Student: The target is a DUF3224 domain-containing protein, with this sequence: MRSVAFSMQFRGHSNRLSPGVLTARATAPSSALVTEIDCDGVHGRLEAREGEEAHLECRLTFLDVVRFEEVGTISFGNGNTLRFRSAGTGTLATSADPGLRHGAAAWDVDGGAGVFAGASGRIVSNFLLSDSGELTDHQLGVLFLHGTGRSR

The starting design is this minibinder: MSDEIVAVIALKDKDGDILIALAIFLQKNGTFLVNELDFLNNSVTTRELTKEELEEYLKEIIKEYLGKEVEVEIKEEDGEVYVTIRIKN

Predicted starting complex, target first:
């Protein structure tokens, strides 16, 4: 098993599906530089993905005016998908910027498909949601992967 | 200026396991949003920091988790902002 850190900025839209339920769809660019620091020093790693965007789809179910639970997927194309669910509850509250609300949630990665089959991990989502439903979501994640098919 | 990823940093122990991971975003107001996944303390934290606070935070967390003294510099070149980290030993 190995661990991989990543970050993505998703931009997209939310829609009210029903009272207390929002859906969201967003995309993010495909590459990031990751700096790893260990006992041997500082190491840079450019993480390039095939020129495809990542696609986020999720559903937020509100427990009250502030708190929600969330489920969703992140798809990277070619059948490579992560599944996630909120760890505990997320929050969505007013911000200092009129017309924007600020949300935060932690997610447990609950498997996936393709290269992410059997993956686990955690993602933090920090997002802004406008009155019109525009969404910007800043994510940091760490995945625990079972290797590239050479491990047992 | 945009809400762009400035850096993704992972601190690893001697076995290669991630102790803490950070993502740093530059916000439109000139401050930095820092998402933190801490596996040693099993915590998730978001911080909003100035440039100087971010430099000090990185120095402190690297020293705390890895016992290393570092120089941290946040640079702006050609409209891009990035983080330089150098071990002092």
């Amino acid at each position: 098993m190995r661990s991989v850190a990543f970050s993505m900025q998703f931009r997209g839209h939310s829609n009210r599906l029903s009272p207390g339920v929002l859906t969201a769809r967003a995309t993010a660019p495909s590459s990031a530089l990751v700096t790893e620091i260990d006992c041997d020093g500082v190491h840079g790693r450019l993480e390039a993905r095939e020129g495809e965007e990542a696609h986020l789809e999720c559903r937020l179910t509100f427990l009250d005016v502030v708190r929600f639970e969330e489920v969703g997927t992140i798809s990277f194309g070619n059948g490579n998908t992560l599944r996630f669910r909120s760890a505990g509850t997320g929050t969505l509250a007013t911000s200092a910027d009129p017309g924007l609300r600020h949300g935060a949630a932690a997610w447990d990665v609950d498997g996936g498909a393709g290269v992410f089959a059997g993956a686990s991990g955690r993602i933090v989502s920090n997002f802004l949601l406008s009155d019109s439903g525009e969404l910007t979501d800043h994510q940091l994640g760490v995945l625990f992967l079972h290797g590239t098919g050479r491990s047992r | 200026m945009s809400d762009e990823i400035v850096a993704v940093i992972a601190l690893k122990d001697k076995d290669g396991d991630i102790l803490i991971a950070l993502a740093i975003f530059l916000q439109k107001n000139g401050t930095f949003l820092v998402n933190e996944l801490d596996f040693l303390n099993n915590s998730v934290t978001t911080r909003e920091l100035t440039k100087e606070e971010l430099e000090e935070y990185l120095k402190e967390i690297i020293k705390e988790y890895l016992g290393k003294e570092v120089e941290v510099e946040i640079k702006e070149e050609d409209g891009e902002v990035y983080v330089t980290i150098r071990i002092k030993n």

Tutor: All the structures and effects on binding discussed here are computational predictions, with no laboratory measurement behind them.

Student: What happens with A10V and N35L together in the binder?

Tutor: The pair is predicted to be strongly beneficial, and this mutant becomes the baseline. In the binder's third strand, Asn35 lies against target Val124 and Leu140 and hydrogen-bonds to the backbone of His138. Leucine gives up that bond but touches all three residues and Gln139. Binder Thr46 also loses its hydrogen bond to target Asn126. In the first strand, Val10 keeps alanine's backbone hydrogen bonds to target Thr35 and Ile37. Better nonpolar packing at position 35 may outweigh the lost bonds, and valine generally suits a strand, but neither replacement can be credited alone.

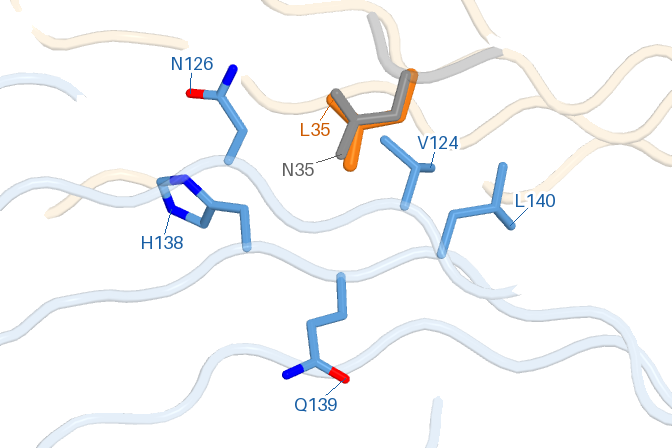
N35L is shown with the old side chain in gray, the new one in orange, and target Val124, Asn126, His138, Gln139 and Leu140 in blue. These views use one predicted model apiece and draw its polar contacts as dashes; the discussion ignores those that don't recur across predictions.

Student: How does V44L compare with that baseline?

Tutor: Predicted affinity is lower, so valine stays. From the binder's fourth strand, Val44 meets target Ala106, Arg122 and Val124, while leucine loses the contact with Arg122. Both are hydrophobic, so shape is the likelier cause: the shorter valine, branched close to the backbone, may fit this patch better.

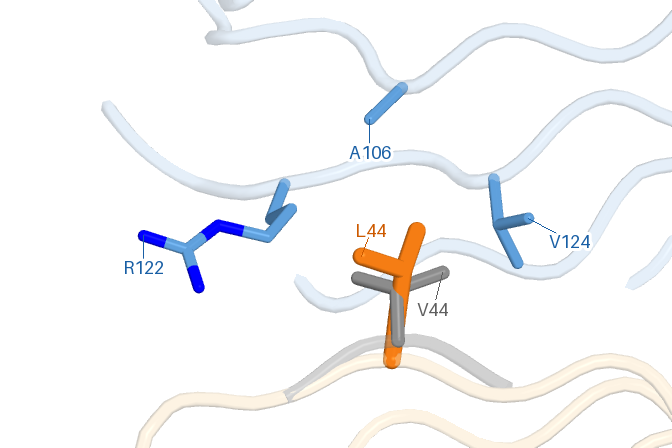
V44L is shown beside target Ala106, Arg122 and Val124.

Student: What about E4I?

Tutor: It is predicted to be neutral and is not kept. Glutamate and isoleucine at this first-strand position both only graze target Gln9. Binder Val8 picks up a contact with target Ser7, but the new hydrophobic side chain itself seems to have little to cover.

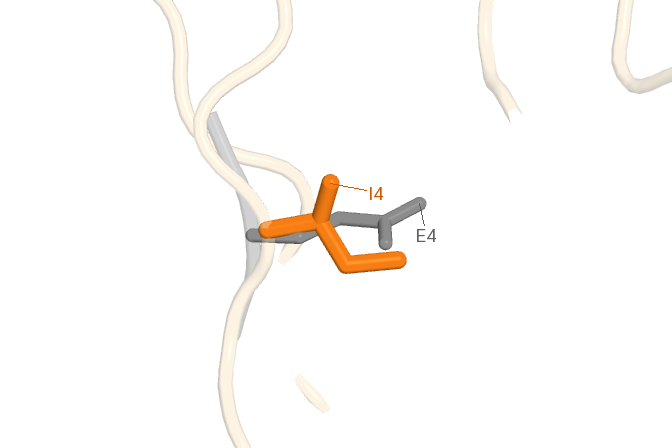
E4I is shown with no target residue close enough to be drawn.

Student: And D3N?

Tutor: Predicted affinity is about the same, and Asp3 remains. This binder loop residue has a backbone hydrogen bond to target Gln9 and rests against His138. Asparagine keeps the bond and loses the histidine contact, suggesting that neither that contact nor the negative charge matters much.

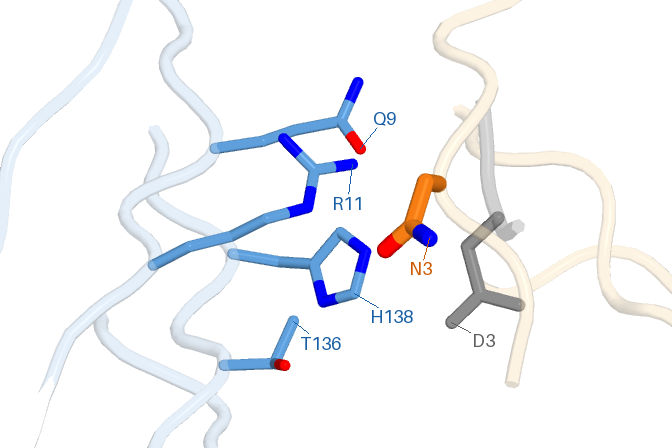
D3N is shown with target Gln9, Arg11, Thr136 and His138.

Student: What does I18S do?

Tutor: It is expected to reduce affinity, so the baseline stands. Ile18 reaches from a binder loop to target Ser3 and Val142. The small, polar serine only brushes Ser3 and leaves Val142, which probably sacrifices useful hydrophobic packing. Elsewhere, binder Leu35 gains contact with target Asn126, but binder Leu37 and Ile62 lose touch with target Val142 and Ile37, respectively.

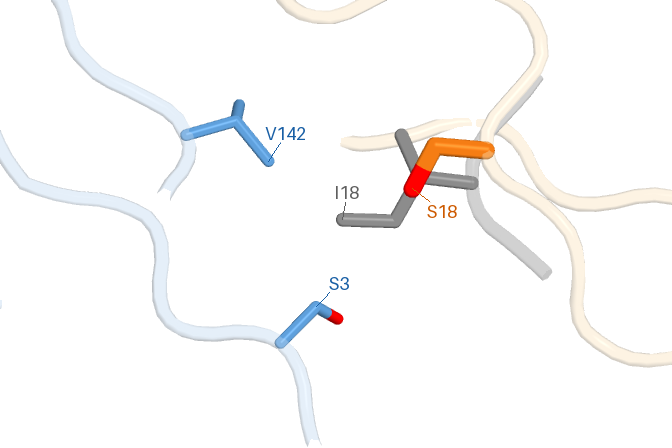
I18S is shown next to target Ser3 and Val142.

Student: How does the F39N mutant fare?

Tutor: It is predicted to be deleterious and is dropped. The ring of Phe39, in a binder loop, lies against target Val142 and Phe144, whereas asparagine hardly reaches either. A short polar amide is probably a poor partner for these nonpolar side chains. Binder Leu35 again gains contact with target Asn126, apparently without making up the loss.

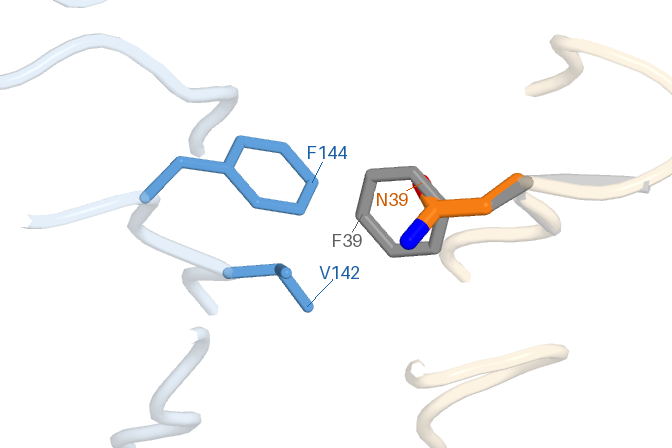
F39N is shown with target Val142 and Phe144.

Student: What is the prediction for A21I?

Tutor: It is predicted to be severely harmful, and alanine is retained. Ala21, in the binder's second strand, sits against target Leu140. With isoleucine, the binder cannot be placed reliably on the target, so there are no new contacts to interpret. One plausible explanation is that the space accommodates a methyl group and the bulkier side chain forces the surfaces apart.

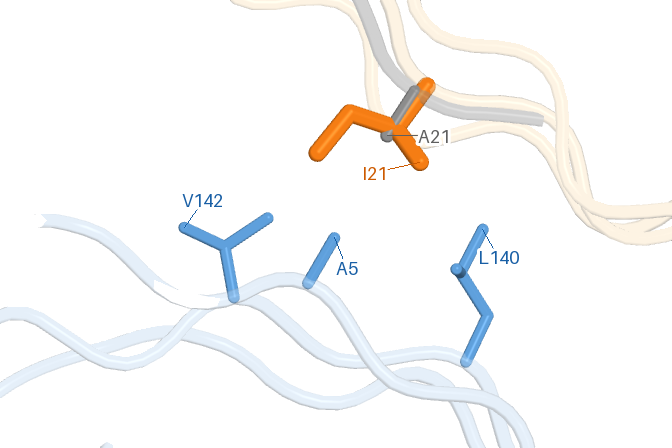
A21I is shown with target Ala5, Leu140 and Val142.

Student: What if L33I and I87E come together?

Tutor: The combination is predicted to be harmless, but it offers no advantage and neither replacement is adopted. Binder Leu33, in the third strand, touches target Asn126 and His138, while isoleucine makes no consistent contact. In the sixth strand, binder Ile87 touches target Val42, while glutamate merely skims Gly41. The lost contacts therefore appear dispensable.

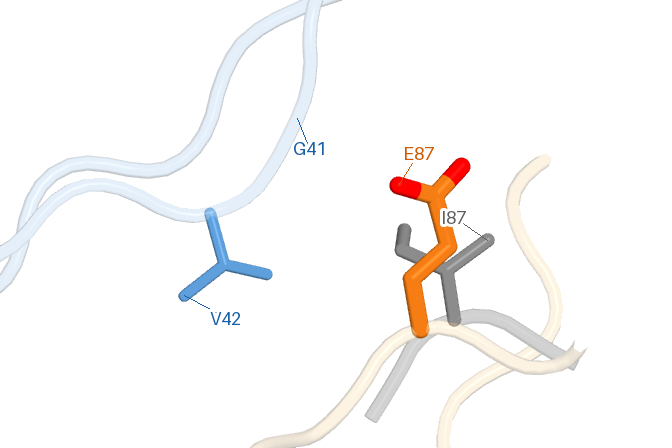
I87E is shown near target Gly41 and Val42.

Student: And the replacement D13N?

Tutor: It is expected to leave affinity essentially unchanged, so Asp13 stays. Either residue in this binder loop makes only glancing contact with target Asp38. Removing a negative charge near another can relieve repulsion, but these two may interact too weakly for that to count.

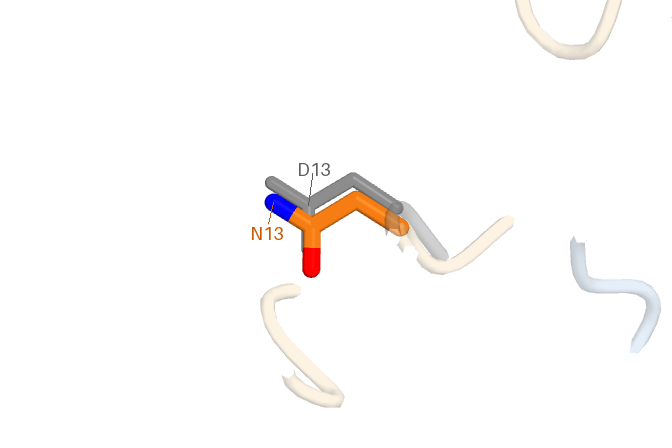
D13N is shown without target residues, as none is near enough to be drawn.

Student: What comes of V8L?

Tutor: It is expected to enhance affinity, and it joins A10V and N35L in the baseline. Val8, in the binder's first strand, contacts target Val34. Leucine instead lies against target Ala5, Phe6 and Ser7 while preserving the backbone hydrogen bond with Thr35. Its extra reach may fill the space beside that other target strand without disturbing the strand pairing. Meanwhile, binder Ile5 gains contact with target Met8, and binder Asp3 and Val44 lose theirs with target His138 and Ala106, respectively.

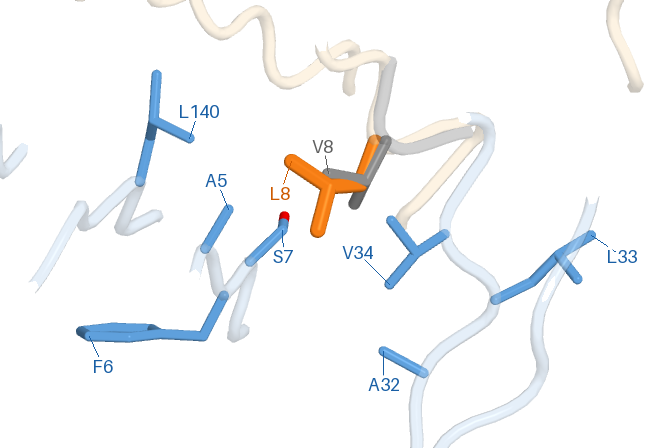
V8L is shown among target residues including Ala5, Phe6, Ser7 and Val34.

Student: How about L33A?

Tutor: It is predicted to be neutral, and leucine remains. Binder Leu33 leans on target Asn126 and His138, which alanine scarcely reaches. Contacts appear between binder Phe25 and target Met8, binder Val44 and target Ala106, and binder Thr46 and target Asn126. These might compensate, though the earlier mutant containing L33I also suggests that this side chain contributes little.

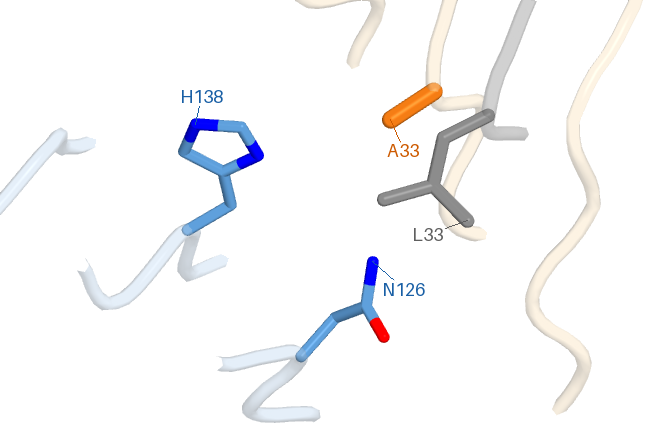
L33A is shown beside target Asn126 and His138.

Student: What happens with I9F plus L35M?

Tutor: Predicted affinity is lower, and both are discarded. Binder Ile9, in the first strand, only grazes target Thr35 and Ile37, while phenylalanine settles against Thr35. Binder Met35 keeps leucine's contacts with target Val124, Asn126, His138, Gln139 and Leu140, and adds Ser125. These fuller contacts do not explain the decline. Restraining a flexible methionine or accommodating the ring could carry a cost, but the two effects cannot be separated.

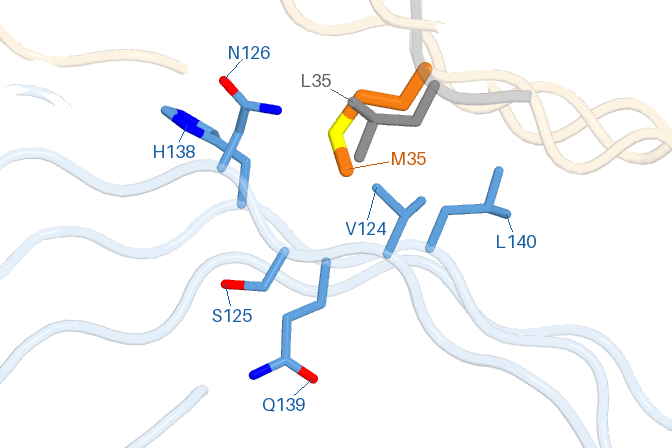
L35M is shown with target Val124, Ser125, Asn126, His138, Gln139 and Leu140.

Student: And F39L with T46N?

Tutor: Together they are predicted to be neutral, so the baseline is unchanged. Binder Leu39 maintains phenylalanine's contacts with target Val142 and Phe144. In the binder's fourth strand, Thr46 only brushes target Val124 and Asn126, whereas asparagine meets Asn126 more fully. Set beside F39N, this suggests that position 39 needs hydrophobic bulk more than an aromatic ring, although T46N could be masking a loss.

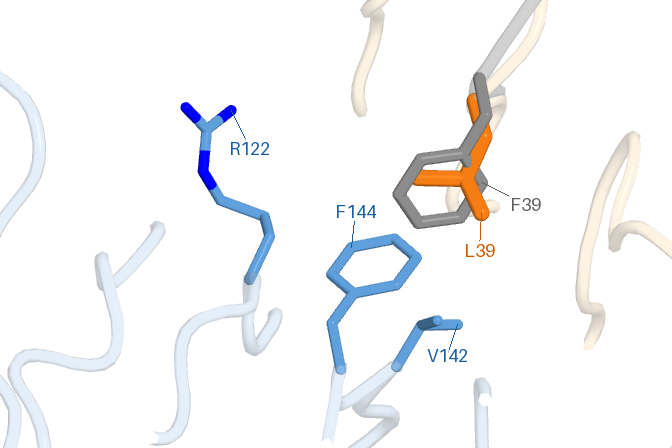
F39L is shown with target Arg122, Val142 and Phe144.

Student: What does F25W do?

Tutor: It is predicted to be helpful and is carried into the baseline. Phe25, in the binder's second strand, contacts target His138. Tryptophan keeps that contact, extends across target Ser7, Met8 and Gln9, and hydrogen-bonds to Ser7. Its broader ring system has an NH donor that phenylalanine lacks, which plausibly suits this partly polar surface. Binder Leu37, Val44 and Thr46 also gain contacts with target Ile123, Ala106 and Asn126, respectively, while binder Ile5 parts from target Met8 and binder Leu35 from target Val124.

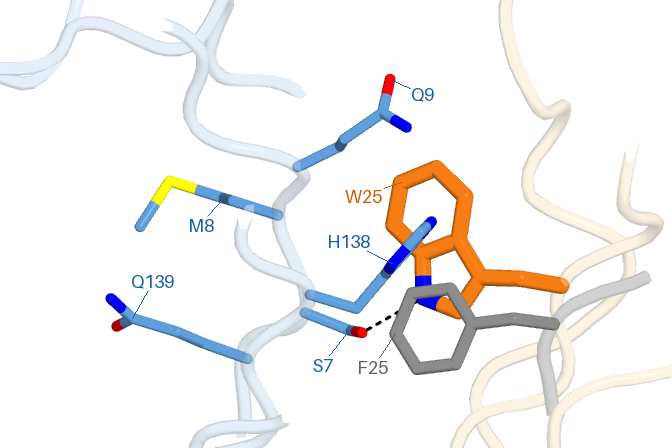
F25W is shown with target Ser7, Met8, Gln9, His138 and Gln139.

Student: How does I87R compare?

Tutor: Predicted affinity hardly moves, and isoleucine stays. Binder Ile87 rests against target Gly41 and Val42, whereas arginine makes only faint contact with Cys39, Asp40 and Gly41, with no salt bridge. Binder Leu8 gains a backbone hydrogen bond with target Leu33, and binder Ile18 loses contact with target Ser3. As mutants with either charge at position 87 are tolerated, it is probably peripheral.

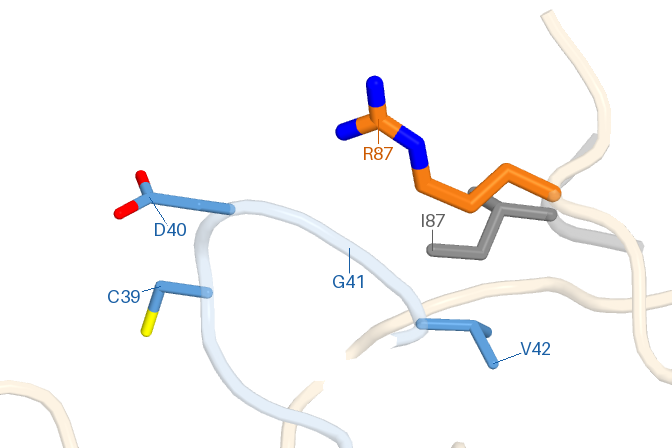
I87R is shown near target Cys39, Asp40, Gly41 and Val42.

Student: Which design is best overall?

Tutor: The one carrying V8L, A10V, F25W and N35L. Its predicted affinity is far higher than the starting design's, and its interface is modelled with confidence. Its sequence is: MSDEIVALIVLKDKDGDILIALAIWLQKNGTFLVLELDFLNNSVTTRELTKEELEEYLKEIIKEYLGKEVEVEIKEEDGEVYVTIRIKN

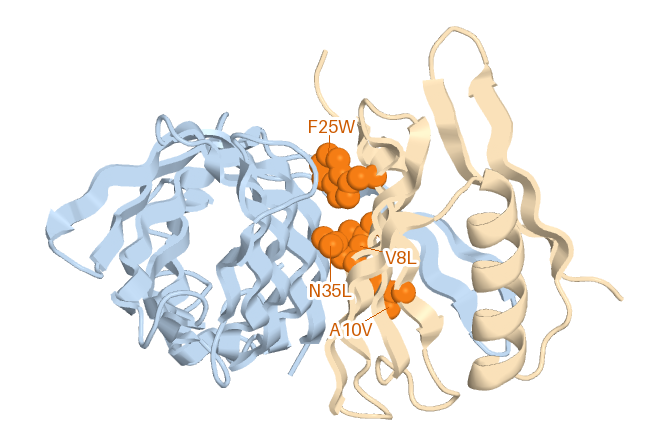
The whole final complex is shown with the target in pale blue, the binder in pale orange, and the side chains that differ from the start as orange spheres.

Student: So what does this target want from a binder?

Tutor: The predictions favor a paired strand beside a mostly hydrophobic face. Binder Leu8, Val10 and Lys12 form backbone hydrogen bonds with target Thr35 and Ile37, and Lys12 adds a salt bridge to target Glu36. Binder Ala21, Ala23, Leu35 and Leu37 gather around target Leu140.

On the binder, they favor leucine at position 8 to reach target Ala5 and Phe6, and tryptophan at 25 to combine broad contact with a hydrogen bond to target Ser7. Valine at 10 and leucine at 35 are supported as a pair. Positions 18 and 39 appear to need sizeable hydrophobic side chains near target Val142, while position 21 does better with alanine and 44 with valine.

The predictions argue against small polar residues at binder positions 18 and 39, extra bulk at 21 or 44, and I9F combined with L35M. Positions 3, 4, 13, 33 and 87 tolerate the replacements tried but show no gain. Added bulk seems to help only where the target offers room and a matching surface.